# Reading a nanobody interface, one variant at a time

Our target is a helix-turn-helix domain-containing protein from Komagataeibacter.

Target sequence: MDIKPIRNDDDLDAAIAEVGRLMELNPERGSPDGDRLEVMADLVAAYEARHYPIGLPDPIDAILYRLEEKGMSRSQLCAEAGIAQSRLSDVLNRKRGLSMGMVRSFSRVLGLPADTLVQEYPVAAE

Starting binder, a nanobody (VHH), numbered straight along the chain: QVQLQESGGGLVQPGGSLRLSCAASGTGANLRFAGWYRQAPGKERELVASIISLGRFKYAESVEGRFTISRDNVKNTLYLQMNSLKPEDTAMYYCRDNREFSWGQGTQVTVSS

Backbone model:
Amino acid sequence: MDIKPIRNDDDLDAAIAEVGRLMELNPERGSPDGDRLEVMADLVAAYEARHYPIGLPDPIDAILYRLEEKGMSRSQLCAEAGIAQSRLSDVLNRKRGLSMGMVRSFSRVLGLPADTLVQEYPVAAE
Amino acid sequence: QVQLQESGGGLVQPGGSLRLSCAASGTGANLRFAGWYRQAPGKERELVASIISLGRFKYAESVEGRFTISRDNVKNTLYLQMNSLKPEDTAMYYCRDNREFSWGQGTQVTVSS
């Protein structure tokens, strides 16, 4: 199985075409074609992260989305993260920034990457 | 563990439209290499539309110009807009995260007068 590094955008285009071909074959995890798809997809993603970085989602939007996804209320988040409801409300309304303690708690409780939560984002100037 | 939930299927007349949704949840679910597949009775499951990487899209020839795949990265949701539906589009439609080898349960689309 020939696997080659992706060094430029022409290599990237070829790798994307190969991933597309493998997706049409609908391979099983762990089969030869499945292994090839997994490796090629990881190579494509790595090249794009370096050369075409996708912006991470806004931290507040990510928190709100994950709450809805998990069916978790704001009260439940407060209880599990050990923070006051008024403090969460201020953060979600962008009146106050996330503290590092909140970043750690929300990363743990909501499964959000810390890289997403530490991004700069609009907060009301006070 | 990735979980995928399709919705939006139904019964529609020829020429009609439907929008399918696939909500992804769980660790690792990002739908970066993802697609919609369909399986009609007695046929093999076939790839209908895919997102391959950053905004690279591919469509089966039979649906090109009629179907549009899209992804909402904030909601972690994959969409399939299906226009100008034909009876031959009748099938169970499945969402797949191809990096995680995960399938949804499927949503039925039936195109009939």
């Amino acid at each position: 199985m020939d696997i080659k590094p992706i060094r430029n955008d022409d290599d990237l285009d070829a790798a994307i075409a190969e991933v597309g071909r493998l997706m049409e074959l609908n391979p099983e995890r762990g089969s030869p074609d499945g292994d090839r798809l997994e490796v090629m997809a990881d190579l494509v993603a790595a090249y794009e992260a370096r050369h075409y970085p996708i912006g991470l989602p806004d931290p507040i939007d990510a928190i709100l989305y994950r709450l809805e996804e998990k069916g978790m209320s704001r009260s439940q988040l407060c209880a599990e993260a050990g923070i006051a409801q008024s403090r969460l409300s201020d953060v979600l309304n962008r009146k106050r920034g996330l503290s590092m303690g909140m970043v750690r708690s929300f990363s743990r409780v909501l499964g959000l990457p810390a890289d997403t939560l530490v991004q700069e984002y609009p907060v009301a100037a006070e | 563990q990735v979980q995928l939930q399709e919705s939006g299927g139904g019964l529609v007349q020829p020429g009609g439209s439907l929008r399918l949704s696939c909500a992804a949840s769980g660790t690792g679910a990002n739908l970066r290499f993802a697609g919609w597949y369909r399986q009609a009775p007695g046929k093999e499951r076939e790839l209908v539309a895919s997102i391959i990487s950053l905004g690279r899209f591919k469509y089966a020839e039979s649906v090109e110009g009629r179907f549009t795949i899209s992804r909402d990265n904030v909601k972690n949701t994959l969409y399939l807009q299906m226009n100008s539906l034909k009876p031959e589009d009748t099938a169970m439609y499945y969402c797949r995260d191809n990096r995680e080898f995960s399938w949804g349960q499927g949503t039925q689309v039936t195109v009939s007068s």

Every structure and every verdict on binding you'll hear comes from computation; nothing here was measured.

## CDR1 and CDR2 near the target's M23

We begin with N30R in CDR1 and S50L in CDR2. The short version for N30R with S50L: likely better binding than the starting design, so this becomes the incumbent. Position 30 has no steady target contact before or after. At position 50, serine only grazed the target's M23, while leucine packs against it. A larger hydrophobic side chain probably suits that methionine, but the two mutations came together, so the credit stays shared.

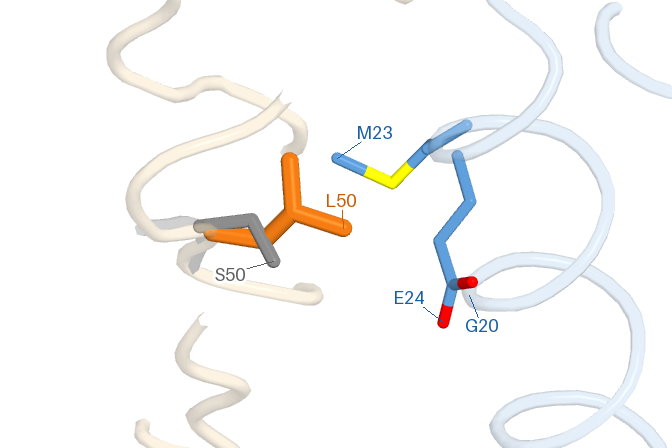
S50L beside the target's G20, M23 and E24, with the old side chain in gray, the new one in orange and the target in blue. These views use one predicted model apiece and draw its polar contacts as dashes; a bond that most other predictions lack is treated as absent in the text.

Next come L50N in CDR2 and N98W in CDR3. When they are introduced into the incumbent, binding to the target is predicted to decline sharply, so the incumbent stays. N50 still reaches M23, and W98 spreads over the target's M23, N26, P27 and L37. Meanwhile the binder's R99 loses its packing and salt bridge with the target's E38. My inference is that the bulky tryptophan costs more in lost charge pairing than it gains in surface, though L50N may share the blame.

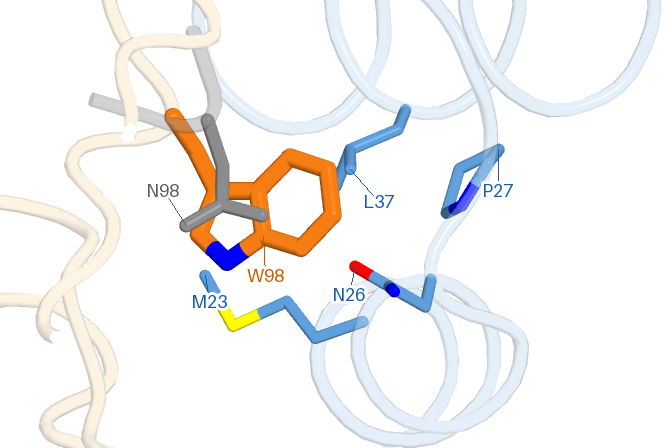
N98W with the target's M23, N26, P27 and L37.

Now two neighbors in CDR2, I51L and I52A. Were the binder to take on both, the predicted result would be a loss of binding, and the incumbent is kept. Position 51 barely meets M23 either way. Position 52 is different: isoleucine packed on the target's I16, V19, G20 and M23, and alanine merely brushes I16. Alanine is probably too small to cover this hydrophobic patch.

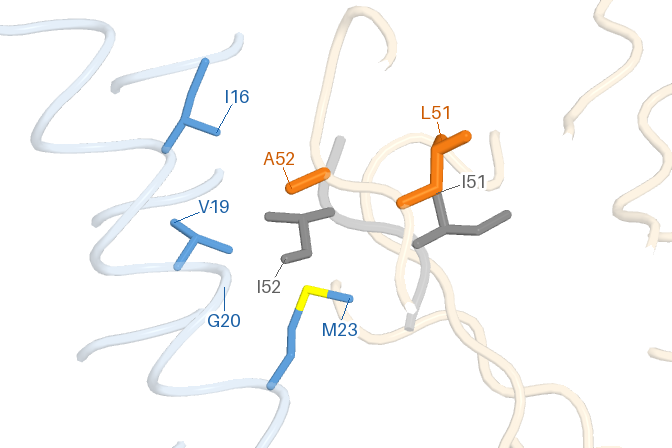
I52A and I51L with the target's I16, V19, G20 and M23.

Then I51V in CDR2 with E100W in CDR3. This variant's engagement with the target likely remains steady, and the mutations are not carried forward. V51 touches M23 as lightly as isoleucine did. At position 100, the binder's backbone hydrogen bond to the target's R29 survives the swap from glutamate to tryptophan. That fits a modest role for both side chains, even though the binder's F101 loses its packing on the target's L37.

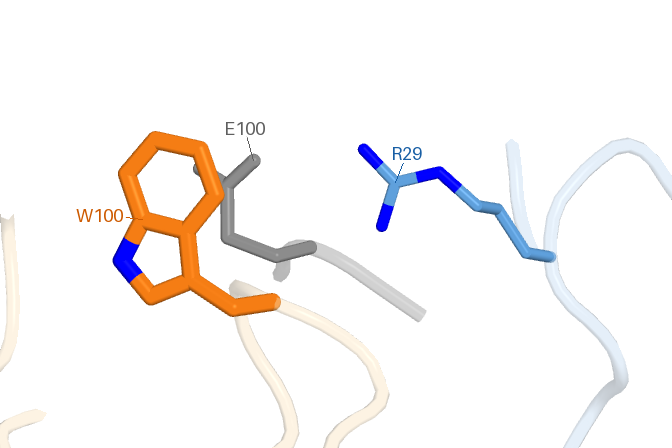
E100W beside the target's R29.

## CDR2 along the target's I16 and E48

Back to position 52, with I52Y and R56I, both in CDR2. The variant's grip on the target is predicted to be looser than before, and the incumbent holds its place. Y52 keeps I16, G20 and M23 but gives up V19. I56 keeps its packing on I16 while losing arginine's salt bridge with the target's D13. Tyrosine's larger, more polar side chain is probably a poorer match for the patch under position 52, but the pair can't be untangled.

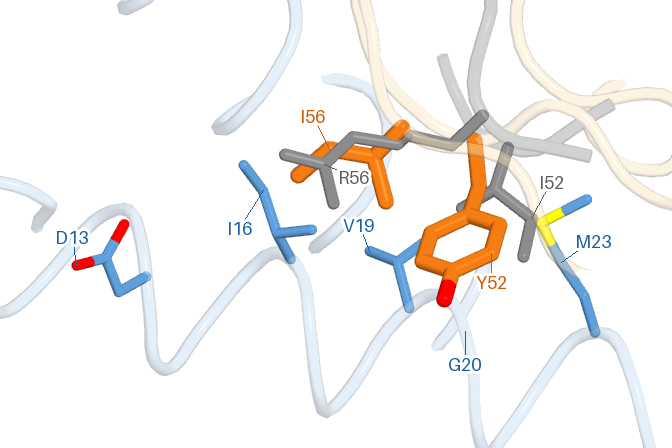
I52Y and R56I with the target's D13, I16, V19, G20 and M23.

The same two positions change again, this time as I52T and R56T. Entry note: this variant of the binder is predicted to bind the target far less tightly than the incumbent, which remains in place. The model no longer settles on a reliable arrangement, so there are no new contacts to read. What was at stake was isoleucine's hydrophobic packing and arginine's salt bridge with D13. Threonine is smaller and more polar than isoleucine, a plausible part of the trouble.

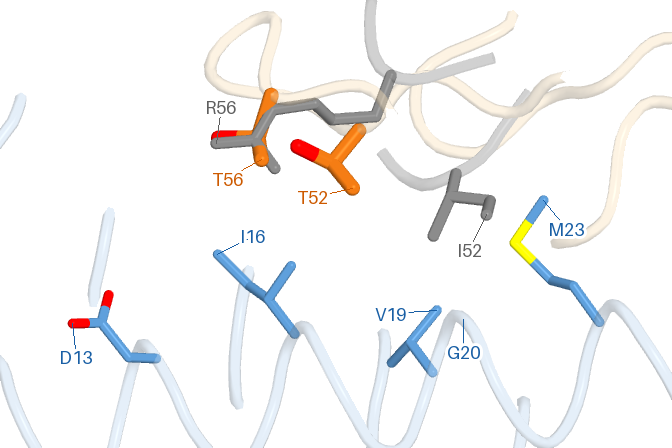
I52T and R56T with the target's D13, I16, V19, G20 and M23.

Now L50F and S53V, again in CDR2. The short version for the pair: likely worse binding, with the incumbent unchanged. F50 packs on both G20 and M23, more than leucine managed. But the binder's F33 loses M23, and its I52 loses V19 and G20. V53 packs on the target's E48, where serine had made a hydrogen bond. Perhaps the larger ring at position 50 crowds its neighbors.

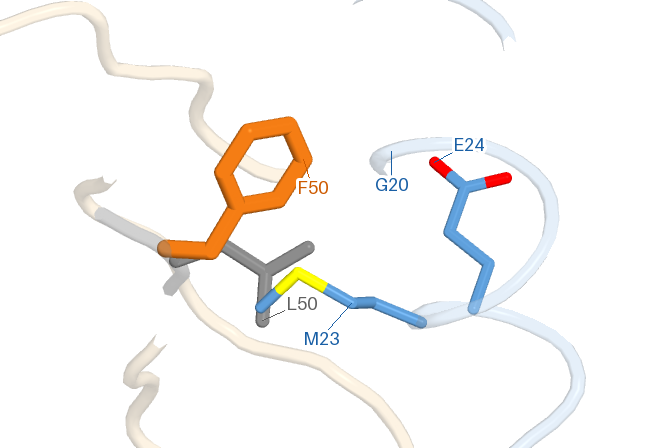
L50F with the target's G20, M23 and E24.

Consider I51F and S53E, still in CDR2. When they are introduced into the incumbent, binding is predicted to decline, and neither is kept. F51 still scarcely meets M23. E53 sits close to the target's E48, where S53 had hydrogen bonded. Two negative charges side by side probably repel. Around them, the binder's I52 loses V19 and G20, and its L54 loses the target's I54.

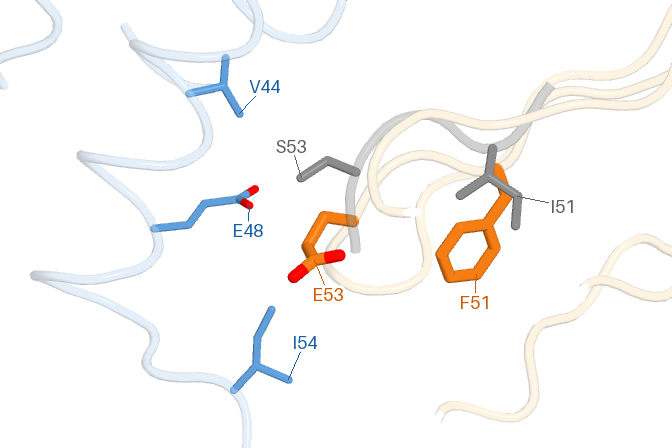
S53E and I51F with the target's V44, E48 and I54.

## CDR1 near the target's A45, and the CDR3 edge

We move to CDR1 for R32W, with I51Y in CDR2. Were the binder to take on this pair, the result would be a predicted loss of binding, so the incumbent stands. W32 still packs on the target's A45, but arginine's salt bridge with E48 is gone. Y51 makes the same faint contact with M23 as before, and I52 loses I16. Tryptophan probably falls short because it leaves E48 without a polar partner from position 32.

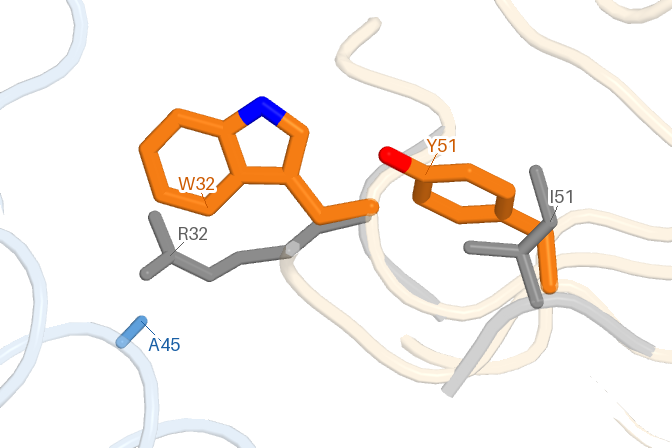
R32W and I51Y, with the old binder laid onto the new pose and the target's A45 drawn.

Next, F33V in CDR1 and I52T in CDR2. This variant's engagement with the target likely fades, and by a wide margin; the incumbent stays. No dependable docked arrangement emerges. Before the change, F33 packed on the target's V19, M23, A41 and V44, while I52 covered I16, V19, G20 and M23. Both replacements are smaller, so a thinned hydrophobic core is a reasonable inference.

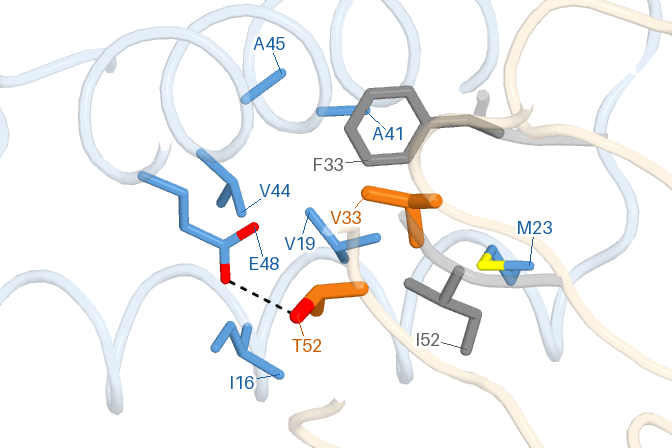
F33V and I52T with the target's I16, V19, M23, A41, V44, A45 and E48.

Now R56Y in CDR2 and N98F in CDR3. The variant's grip on the target is predicted to be looser than before, and we keep the incumbent. Y56 trades the salt bridge with D13 for a hydrogen bond and still packs on I16. F98 holds M23 and adds L37. Yet R99 again loses its packing and salt bridge with E38, as it did with N98W. A large aromatic at position 98 may disturb that pairing.

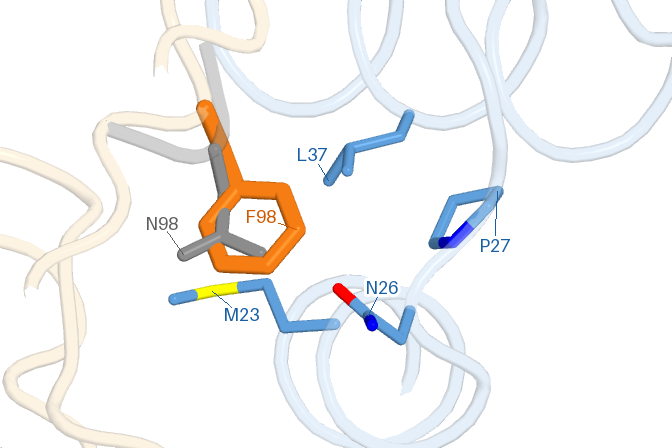
N98F with the target's M23, N26, P27 and L37.

Here are R32Y in CDR1 and I52V in CDR2. Entry note: this variant is predicted to bind the target more tightly than the incumbent, and it takes over that role. Y32 keeps the packing on A45 and replaces the salt bridge to E48 with a hydrogen bond. V52 holds all four of isoleucine's contacts: I16, V19, G20 and M23. Tyrosine offers both an aromatic ring and a polar group, which plausibly suits A45 beside E48. How much valine adds is unknown.

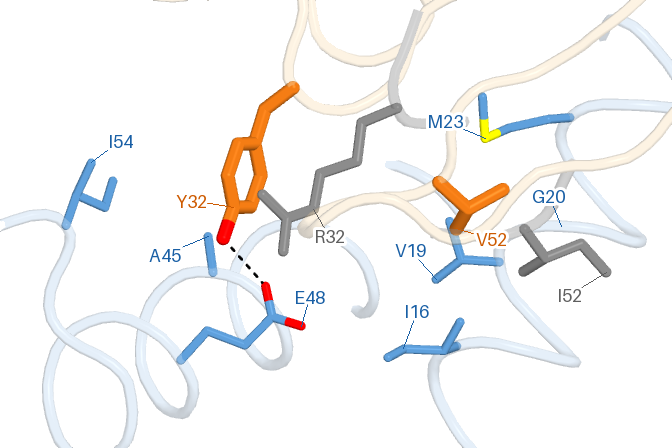
I52V and R32Y with the target's I16, V19, G20, M23, A45, E48 and I54.

## The CDR2 tip, with CDR1 and CDR3 on either side

On this new background come L54I and R56P, both in CDR2. The short version: likely worse binding, and the incumbent is retained. I54 only skims E48 and leaves the target's Y52. P56 has no steady contact, so the salt bridge with D13 is lost. The binder's F57 does gain I16, A17 and G20, but Y32 loses both A45 and E48. Those losses probably outweigh the new packing.

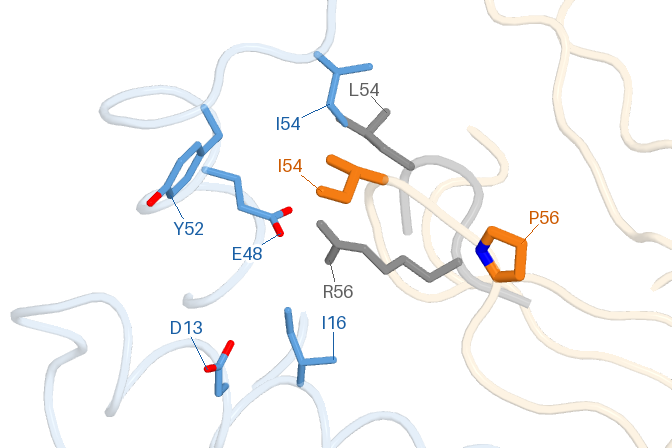
L54I and R56P with the target's D13, I16, E48, Y52 and I54.

Now Y32R in CDR1 and F101D in CDR3. When this pair is introduced into the incumbent, binding is predicted to decline steeply, so neither goes forward. The model finds no trustworthy pose. F101 had packed on the target's E28, R29, G34, L37 and E38. Aspartate removes that aromatic bulk and puts a negative charge near two glutamates, a likely source of trouble, although Y32R changed as well.

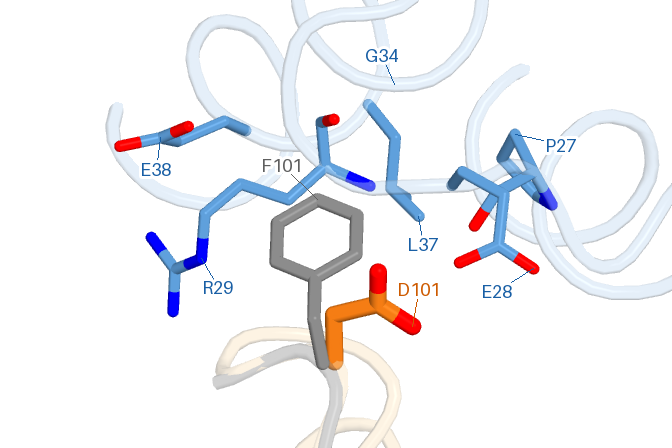
F101D laid onto the earlier design's pose, with the target's P27, E28, R29, G34, L37 and E38.

Then Y32Q in CDR1 with R56G in CDR2. Were the binder to take on both, the result would be a predicted loss of binding; the incumbent remains. Q32 hardly reaches A45 or E48, and G56 makes no steady contact. R99 loses E38 too. Glutamine is polar but has no ring, which may be why it can't replace tyrosine here.

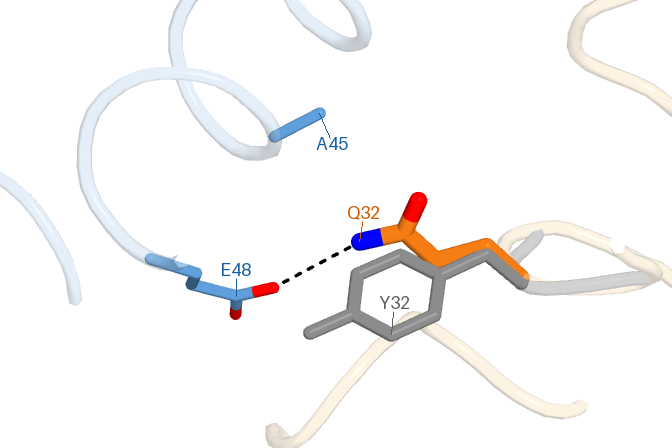
Y32Q, with the old binder laid onto the new pose and the target's A45 and E48 drawn.

Two CDR2 positions again, as S53G and R56V. This variant's engagement with the target likely intensifies, making it the new incumbent. On paper it gives things up: S53's hydrogen bond to E48, R56's salt bridge with D13, and V52's contact with G20. In return, F57 packs on I16, A17 and G20. That hydrophobic contact may compensate, but the same gain accompanied L54I with R56P, so the contacts alone don't settle it.

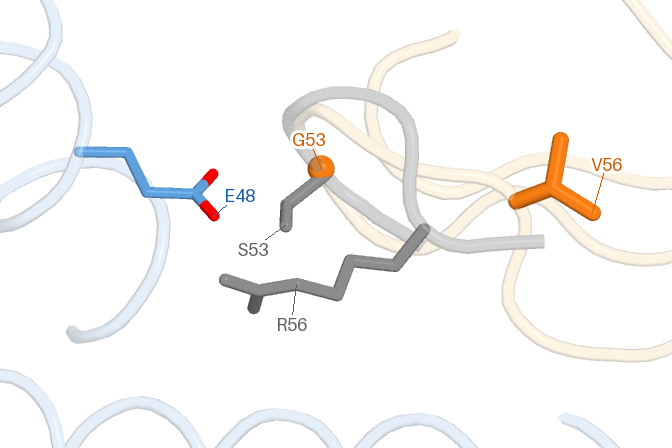
S53G and R56V, with the old binder laid onto the new pose and the target's E48 drawn.

## CDR1 and CDR2 against the helices

F33V in CDR1 now comes with V52T in CDR2. The variant's grip on the target is predicted to be much looser than before, and the incumbent stays. V33 keeps only A41 out of V19, M23, A41, V44 and A45. T52 keeps I16 and gains a hydrogen bond to E48, but loses V19 and M23. Y32's hydrogen bond to E48 disappears as well. Valine is probably too small to fill the space phenylalanine held.

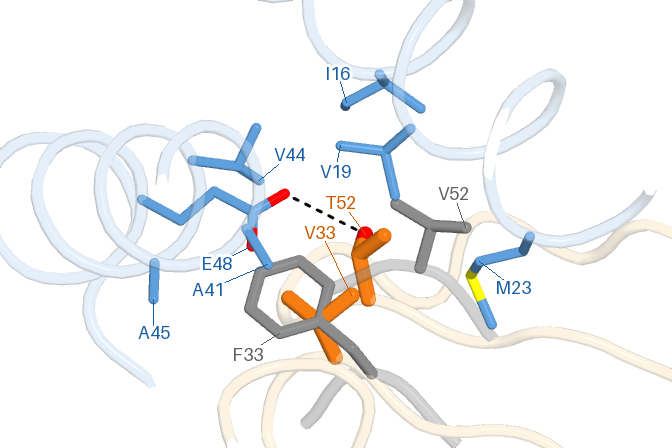
F33V and V52T with the target's I16, V19, M23, A41, V44, A45 and E48.

Next, Y32F in CDR1 and F57G in CDR2. Entry note: this variant is predicted to bind the target less tightly than the incumbent, which we keep. F32 leaves A45 and E48 for the target's I54. G57 abandons I16, A17 and G20, and K58 loses its salt bridge with E24. Phenylalanine lacks tyrosine's polar group and glycine has no side chain to pack, so either change could contribute.

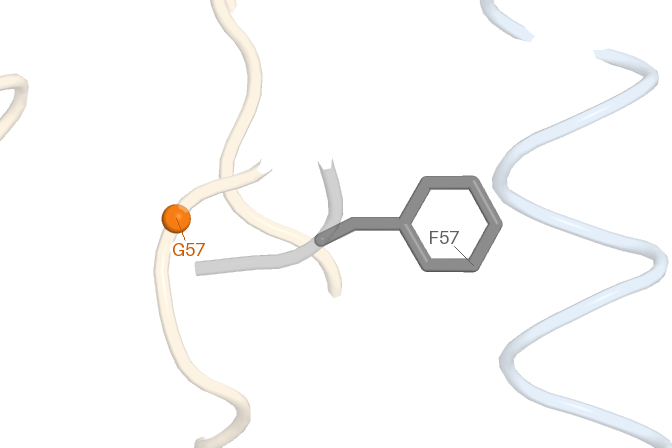
F57G, with the old binder laid onto the new pose; no target residue is close enough to be drawn.

Now F33L in CDR1 and G53I in CDR2. The short version: likely much worse binding, and the incumbent is unchanged. Again there is no reliable pose to inspect. F33 had packed on V19, M23, A41, V44 and A45, while G53 barely met E48. Leucine is hydrophobic but lacks the aromatic ring, perhaps a serious loss here; the bulk added at position 53 may matter too.

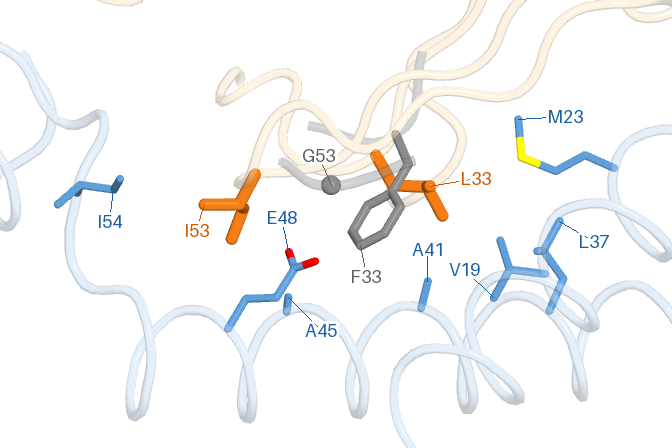
F33L and G53I with the target's V19, M23, L37, A41, A45, E48 and I54.

## What this target wants from a binder

The best design overall is the S53G, R56V variant, which also carries N30R, R32Y, S50L and I52V. It is predicted to bind far better than the starting design.

Final binder sequence: QVQLQESGGGLVQPGGSLRLSCAASGTGARLYFAGWYRQAPGKERELVALIVGLGVFKYAESVEGRFTISRDNVKNTLYLQMNSLKPEDTAMYYCRDNREFSWGQGTQVTVSS

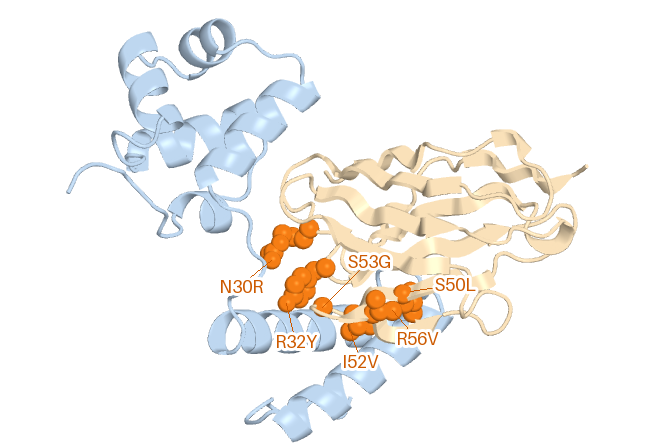
The whole final complex, target in pale blue and binder in pale orange, with side chains that differ from the start as orange spheres.

The predictions favor a hydrophobic center. Keep phenylalanine at position 33: valine and leucine both came with large predicted losses, though always beside another mutation. Position 52 favors isoleucine or valine over alanine, threonine or tyrosine, and position 50 favors leucine over asparagine or phenylalanine. Aromatic rings at 57 and 101 also look valuable, with only one replacement tried at each.

Around that center, polarity matters. Position 32 favors tyrosine, which meets both A45 and E48. At position 53, glycine sits in the best design, while glutamate risks repulsion from E48. The salt bridge from R56 to D13 appears dispensable, since valine replaces it there, but other substitutions at 56 came with losses.

The target's acidic residues favor positive partners. In the final model, K58 pairs with E24, R99 with E38 and D42, and R30 with D115. Leave asparagine at 98, since larger aromatics there coincided with R99 losing E38. Keep Y37 and R96 too, whose side chains hydrogen bond around M23, N26 and P27, though neither was tested.

What to avoid, then, is shrinking the hydrophobic center, crowding position 98, or placing negative charge beside the target's glutamates. Most mutations came in pairs, so treat these as leanings, not rules.